# Mutating a nanobody against ribonuclease VapC

The target is ribonuclease VapC from Betaproteobacteria.

Target sequence: MIAVDSSVWIDYFRGRATPHTQTLDALLDDSANELVLLDLVLMEVLRGFVHDREQRLARQRLRALPIATAGGEAVALRAADIYREQRRRGVTVRSPIDLMVAAWCVEHGCALLHGDRDFDGIEGLHAWPH

Starting nanobody, numbered sequentially: EVQLLESGGGLVQPGGSLRLSCAASGRLSGFFALAWFRQAPGKERELVSEIVLRRKINYADSVKGRFTISRDNSKNTLYLQMNSLKPEDTAVYYCNAEGFEDGGQYDYWGQGTLVTVSS

A model of the two together, with the target as the first chain:
């Protein structure tokens, strides 16, 4: 099971050719890859659309993937632990959404496709290779 | 830069079958949605079937259970298998590929292939 971070989805919808968006495209191309969309990621992606027509279309398209609820007590506790551990390493993870996404992936044994070095070194987080 | 070319249309009797093909000059795997549309004489173009994010398949109610959309990445081709054809399926069938690029949503369309269902 593989989760995809907001920045990768945003680049993909903008048509940007990056190593991460090329990896996402390859993951989509093989239905054996179990992709999951976190609700917090959905919110971050959709808030970036200025025009109503494009936002409605992106919303419709993203519902083709299973959507999981990222929240809950266990994930929130894990997210807090991740923040504190990264701080001890000199890294400040500024996005609460990034913390919740990482925590959810750790709790569920889900790999994460991302392009953000703030995820580096998080214990139990498996970054999807790209 | 992507060109779409439909084929496989023709004349068929009610209850018959046809398979439409849409060959692409570029990679189909780079699009968010691949679809078949149709337009009957005097009517608006309507969605027949689509594959969204290579995961979800949708069908128009009028074709559900009779038509099957599929793709073959190795041949860079989208298909529409049409079974149990009815006179009301008579239309020009169009292949469509949808994506997003910097500056908005973009579509590529084929020129169409005619399907005629009559006795």
């Amino acid at each position: 099971m593989i989760a995809v971070d907001s920045s990768v989805w945003i680049d993909y919808f903008r048509g940007r050719a990056t190593p991460h968006t090329q990896t996402l495209d390859a993951l989509l191309d093989d239905s054996a890859n179990e992709l999951v969309l976190l609700d917090l990621v959905l919110m971050e992606v959709l808030r970036g659309f200025v025009h109503d027509r494009e936002q409605r279309l992106a919303r419709q398209r993203l519902r083709a993937l299973p959507i999981a609820t990222a929240g809950g007590e266990a994930v929130a506790l894990r997210a807090a632990d991740i923040y504190r551990e990264q701080r001890r390493r000199g890294v400040t993870v500024r996005s609460p959404i990034d913390l919740m996404v990482a925590a959810w992936c750790v709790e569920h044994g889900c790999a994460l496709l991302h392009g953000d070095r703030d995820f580096d070194g998080i214990e139990g987080l498996h970054a999807w290779p790209h | 830069e992507v060109q779409l070319l439909e084929s496989g249309g023709g004349l068929v009797q009610p209850g018959g079958s046809l398979r439409l093909s849409c060959a692409a000059s570029g990679r189909l795997s780079g699009f968010f949605a691949l679809a078949w549309f149709r337009q009957a004489p005097g009517k608006e173009r309507e969605l027949v079937s689509e594959i969204v994010l290579r995961r979800k398949i949708n069908y128009a109610d009028s074709v559900k259970g009779r038509f099957t959309i599929s793709r073959d990445n190795s041949k860079n081709t989208l298909y529409l298998q049409m079974n149990s054809l009815k006179p009301e399926d008579t239309a020009v069938y169009y292949c469509n590929a949808e994506g997003f690029e910097d500056g908005g949503q973009y579509d590529y369309w084929g020129q169409g292939t005619l399907v005629t269902v009559s006795s």

All structures and binding outcomes here are computed predictions, not measurements.

## Round 1: arginine 55 to isoleucine

Arg55, in the binder's CDR2 loop, hydrogen-bonds to the backbone of target Leu27, Leu28, Asp30 and Asn33, and rests against Leu28 and Leu65. In the isoleucine variant, predicted binding is far weaker than in the running best, the starting design.

No reliable pose emerges. Isoleucine's side chain cannot donate hydrogen bonds, which probably explains the loss, and Arg55 stays.

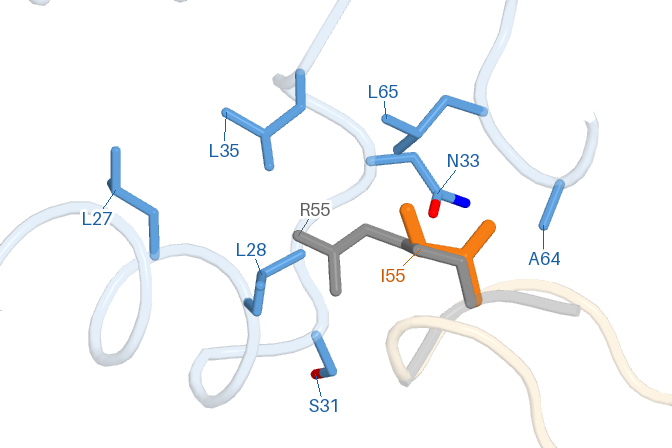
Binder arginine 55 (gray) to isoleucine (orange), with target residues including Leu27, Leu28 and Asn33 in blue. Here and below, any dashes link polar atoms that lie close in one sampled model; some don't hold up in repeat predictions, and the text doesn't count them.

## Round 2: arginine 55 to phenylalanine

The same backbone-binding arginine becomes an aromatic residue. The phenylalanine variant is predicted to be a far worse binder than the running best.

Its placement is also uncertain, suggesting that hydrophobic bulk cannot replace arginine's polar contacts. The mutation is dropped.

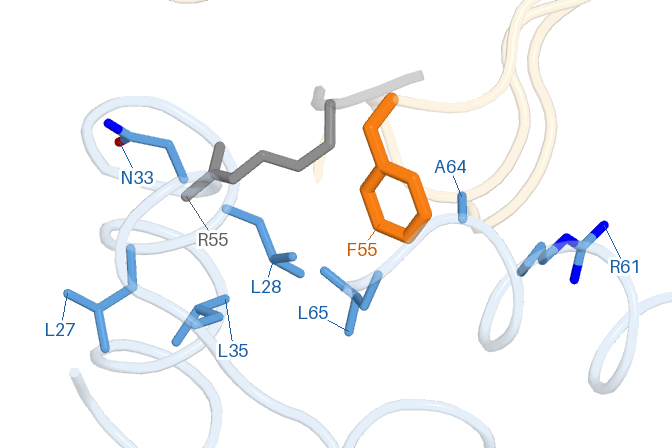
Binder arginine 55 to phenylalanine, with target Leu28, Asn33 and Leu65.

## Round 3: glutamine 105 to tyrosine

Gln105, in the binder's CDR3, lies against target Leu57. Tyrosine here produces predicted binding about equivalent to that of the running best.

The ring touches target Glu54 as well as Leu57, but the added contact apparently brings little. Gln105 stays.

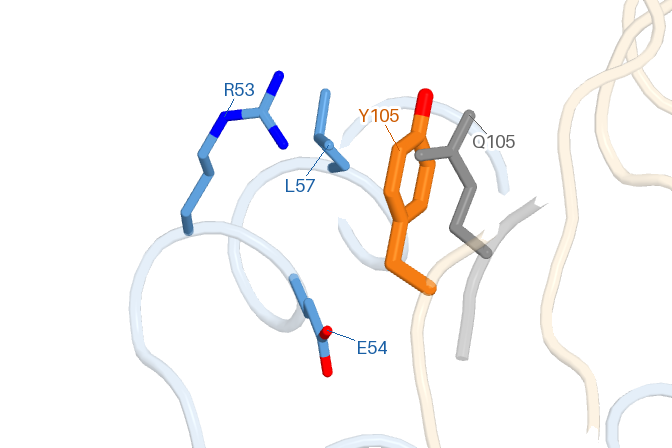
Binder glutamine 105 to tyrosine, with target Arg53, Glu54 and Leu57.

## Round 4: glycine 104 to arginine

Binder Gly104, in CDR3, only grazes target Glu54. With arginine, the binder is predicted to grip the target far better, and it becomes the running best.

Arg104 forms a salt bridge with Glu54, and both leans on and hydrogen-bonds to target His51. Nearby, binder Gly103 gains a backbone hydrogen bond with target Phe13, and binder Gln105 settles against Glu54. Pairing opposite charges probably helps seat the whole loop.

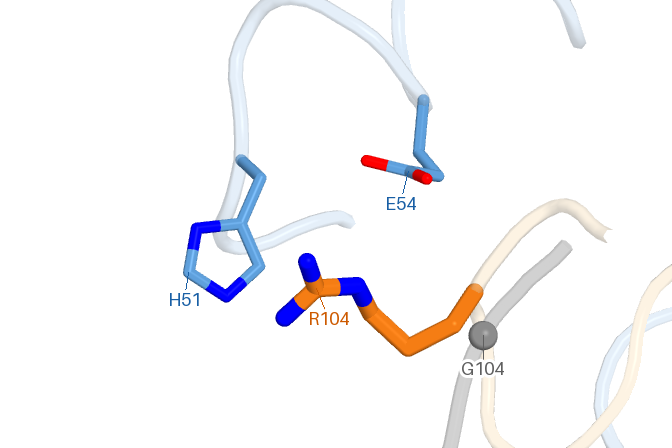
Binder glycine 104 to arginine, with target His51 and Glu54.

## Round 5: phenylalanine 32 to tryptophan

Phe32, in the binder's CDR1, nestles against target Tyr12, Phe13 and Arg61. In the tryptophan variant, modelled binding is far weaker than in the running best.

Trp32 touches target Phe13, Ala58 and Arg61 but leaves Tyr12. Binder Arg27 loses its salt bridge to target Asp29, and binder Gly103 its bond to Phe13. The larger ring may displace neighboring loops, and Phe32 stays.

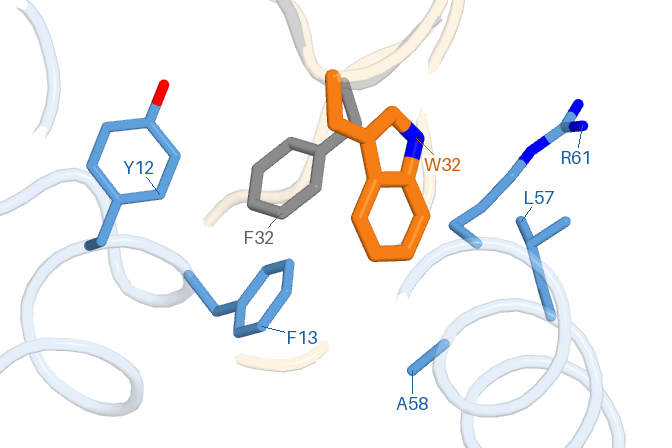
Binder phenylalanine 32 to tryptophan, with target Tyr12, Phe13 and Arg61.

## Round 6: arginine 55 to tyrosine

Binder Arg55 still holds the target backbone around Leu28. The tyrosine variant looks, in the prediction, like a far worse binder than the running best.

No dependable pose results. A hydroxyl probably cannot reproduce the spread of hydrogen bonds from arginine's guanidinium group. Arg55 is retained.

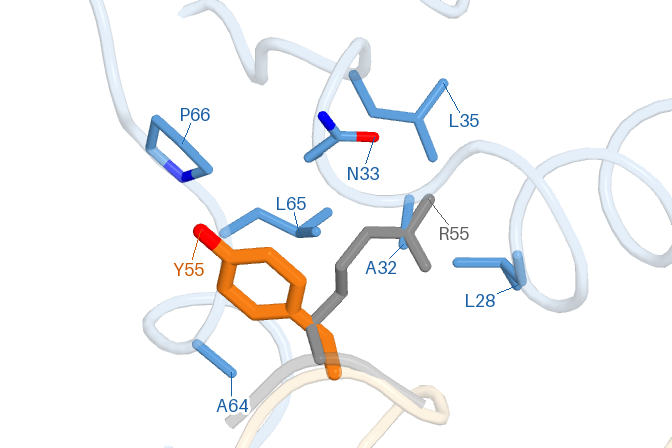
Binder arginine 55 to tyrosine, with target Leu28, Asn33 and Leu65.

## Round 7: arginine 54 to valine

Binder Arg54, in CDR2, forms salt bridges with target Asp25 and Asp29, hydrogen-bonds to Tyr12 and lies along Leu28 and Asp29. Valine produces far looser predicted binding than the running best.

The complex cannot be modelled with confidence. Short, uncharged valine presumably leaves the acidic patch without a key partner. Arg54 stays.

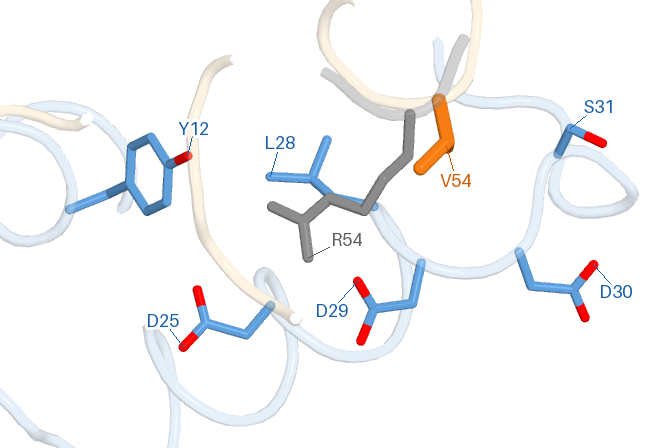
Binder arginine 54 to valine, with target Tyr12, Asp25 and Asp29.

## Round 8: glutamine 105 to isoleucine

Binder Gln105 now hydrogen-bonds to target Arg53, touches Glu54 and Leu57, and bonds to Glu54 through its own backbone. With isoleucine, the binder is expected to grip far worse.

Ile105 still meets these residues and keeps the backbone bond, but the hydrogen bond to Arg53 disappears, as does binder Gly103's to target Phe13. Since tyrosine is tolerated in the starting design, isoleucine's branching near the backbone may be what disturbs the loop. Gln105 stays.

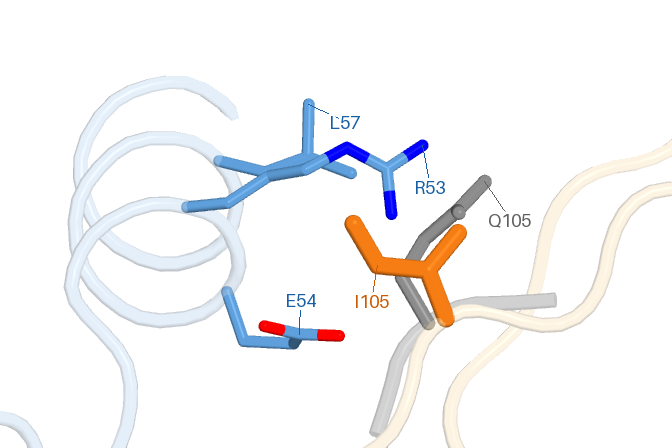
Binder glutamine 105 to isoleucine, with target Arg53, Glu54 and Leu57.

## Round 9: glycine 30 to aspartate

Binder Gly30, in CDR1, lightly brushes target Tyr12 and Asp25. In the aspartate variant, computed binding is far weaker than in the running best.

The new carboxylate sits close to Asp25, and binder Arg27 loses its salt bridge to target Asp29. Repulsion between negative charges is the likely cause. Gly30 is kept.

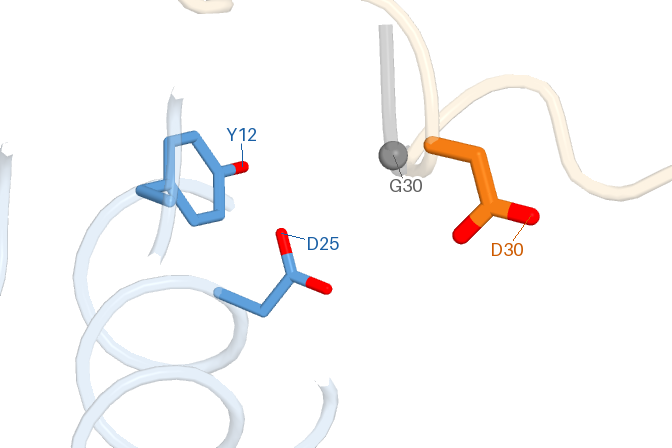
Binder glycine 30 to aspartate, with target Tyr12 and Asp25.

## Round 10: arginine 55 to serine

A small polar residue replaces binder Arg55, the partner of the target backbone around Leu28. The serine variant is predicted to be a far worse binder than the running best.

There is no trustworthy pose. Serine can hydrogen-bond but probably lacks the reach, so polarity alone seems insufficient. Arg55 remains.

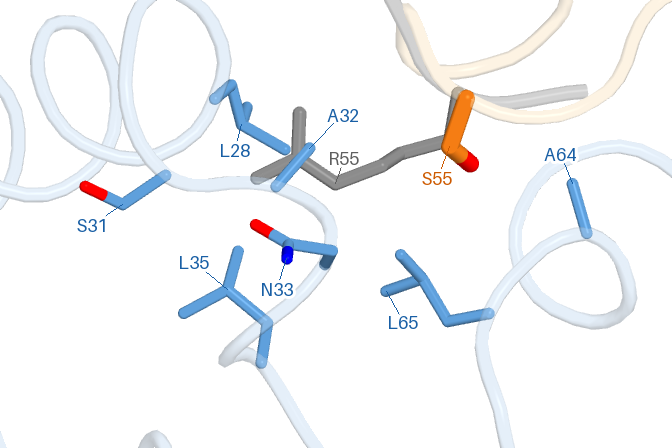
Binder arginine 55 to serine, with target Leu28, Ser31 and Asn33.

## Round 11: phenylalanine 32 to tyrosine

This mutation adds a hydroxyl to the binder ring that meets target Tyr12, Phe13 and Arg61. It produces far looser modelled binding than the running best.

Tyr32 touches target Phe13, Leu57 and Arg61. As with tryptophan, the Tyr12 contact goes, along with the same bonds from binder Arg27 and Gly103. New contacts from binder Leu53 to target Trp9 and binder Glu98 to target Leu57 do not compensate. The site seems to lack room for anything larger than Phe32, which stays.

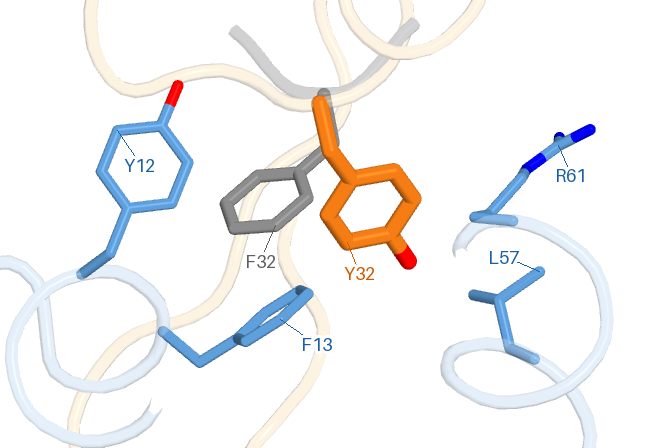
Binder phenylalanine 32 to tyrosine, with target Tyr12, Phe13, Leu57 and Arg61.

## Round 12: glutamate 98 to tryptophan

Binder Glu98, in CDR3, forms a salt bridge with target Arg61. With tryptophan, the binder is predicted to grip far worse.

No convincing pose is found, so lost charge pairing and added bulk are both plausible causes. Glu98 stays.

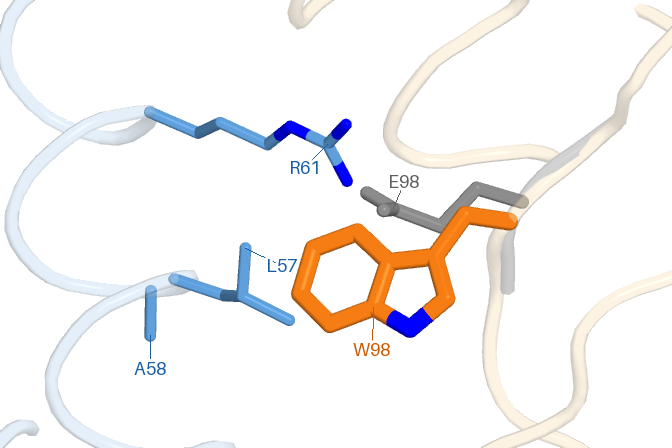
Binder glutamate 98 to tryptophan, with target Leu57, Ala58 and Arg61.

## Round 13: glycine 103 to phenylalanine

Binder Gly103, in CDR3, shares a backbone hydrogen bond with target Phe13. In the phenylalanine variant, predicted binding is stronger than in the running best.

Phe103 keeps that bond and fits against target Ile10, Phe13, Arg14, Gly48 and Phe49, while binder Asp102 gains a backbone bond to Phe13. Covering this largely nonpolar patch apparently outweighs losing the links from binder Arg27 to target Asp29 and binder Gln105 to target Arg53. Phe103 joins Arg104 in the running best.

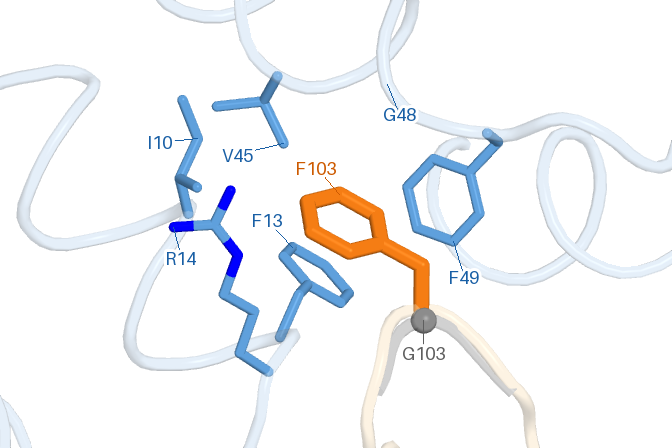
Binder glycine 103 to phenylalanine, with target Ile10, Phe13, Arg14 and Phe49.

## Round 14: phenylalanine 103 to tyrosine

The binder ring covering the patch around target Phe13 and Phe49 gains a hydroxyl. In the prediction, this variant looks neither better nor worse than the running best.

Tyr103 makes the same contacts, suggesting that the ring does the work. Phe103 stays.

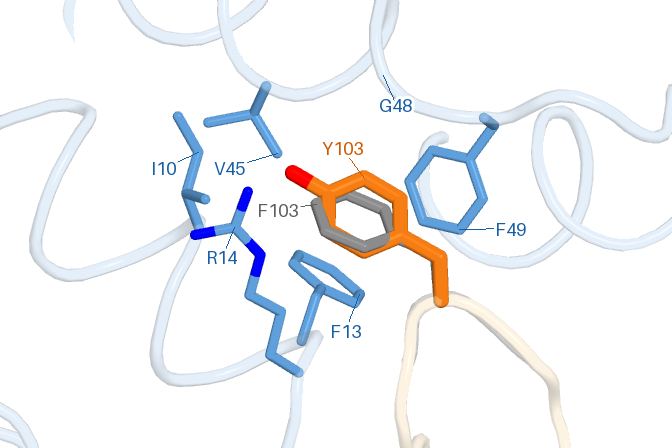
Binder phenylalanine 103 to tyrosine, with target Ile10, Phe13, Arg14 and Phe49.

## Round 15: valine 52 to tryptophan

Binder Val52, in CDR2, sits against target Arg61 and Ala64. Tryptophan produces computed binding roughly equivalent to that of the running best.

Trp52 touches target Gln60 and Arg61. Binder Ala33 and Leu53 gain contact with Arg61, and binder Arg55 with target Ser31, but binder Glu50 loses its salt bridge to Arg61. These changes may cancel out, and Val52 stays.

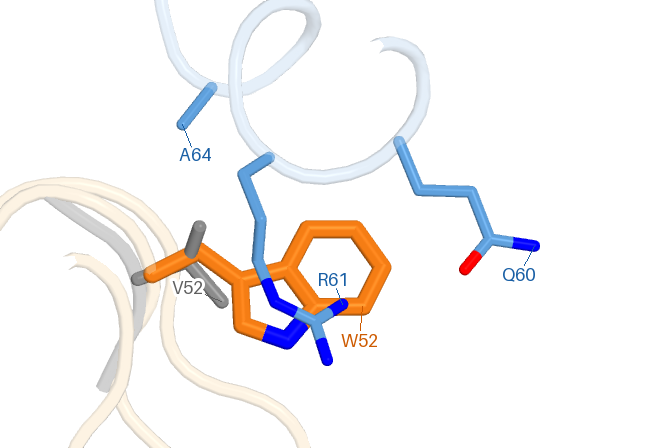
Binder valine 52 to tryptophan, with target Gln60, Arg61 and Ala64.

## Round 16: arginine 55 to phenylalanine

This mutation returns with Phe103 and Arg104 in place and binder Arg55 still bonded to the target backbone. With phenylalanine, the binder is predicted to grip far worse.

This time there is a pose: Phe55 lies against target Ala32, Ala64 and Leu65. Binder Asn73 gains a hydrogen bond to target Asp29, but binder Gly30 loses one to target Asp25, and binder Leu53 leaves target Leu62 and Ala64. Arginine's missing hydrogen bonds remain the likeliest explanation, and Arg55 stays.

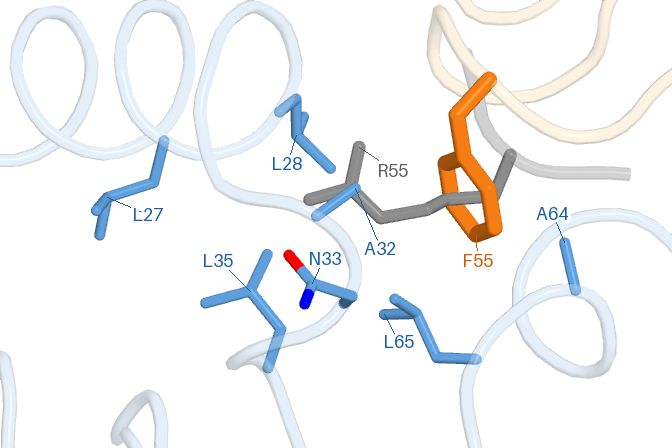
Binder arginine 55 to phenylalanine, with target Leu28, Ala32, Ala64 and Leu65.

## The resulting design and what the target wants

The overall best combines glycine 103 to phenylalanine with glycine 104 to arginine. Its interface is confidently modelled, and it is predicted to bind far better than the start.

Final sequence: EVQLLESGGGLVQPGGSLRLSCAASGRLSGFFALAWFRQAPGKERELVSEIVLRRKINYADSVKGRFTISRDNSKNTLYLQMNSLKPEDTAVYYCNAEGFEDFRQYDYWGQGTLVTVSS

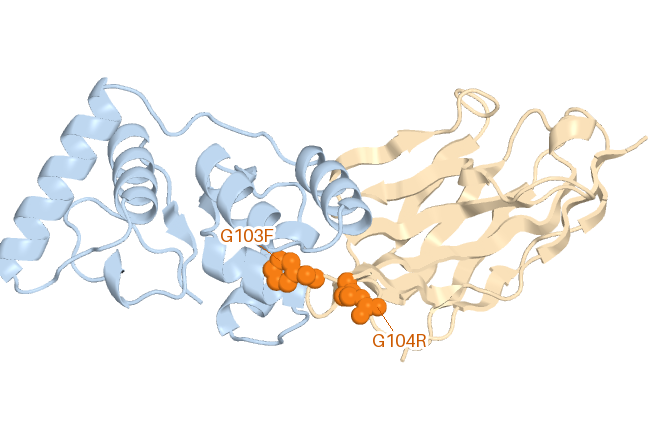
The final complex, with the target pale blue, the binder pale orange and the side chains of binder Phe103 and Arg104 as orange spheres.

The predictions favor two arginines in the binder's CDR2: Arg54 for target Asp25 and Asp29, and Arg55 for the neighboring target backbone. They also favor keeping binder Glu98 opposite target Arg61, and binder Phe32 against target Tyr12 and Phe13.

In CDR3, they favor phenylalanine or tyrosine at 103 and arginine at 104. Arg104 engages target His51 and Glu54 when introduced, but those contacts do not appear in the final interface, so its role there is less certain.

The predictions argue against hydrophobic or short replacements for the CDR2 arginines, larger rings at binder position 32, negative charge at 30, tryptophan at 98 and isoleucine at 105. Aromatic bulk at 52 or 105 is tolerated where tried, but brings no predicted gain.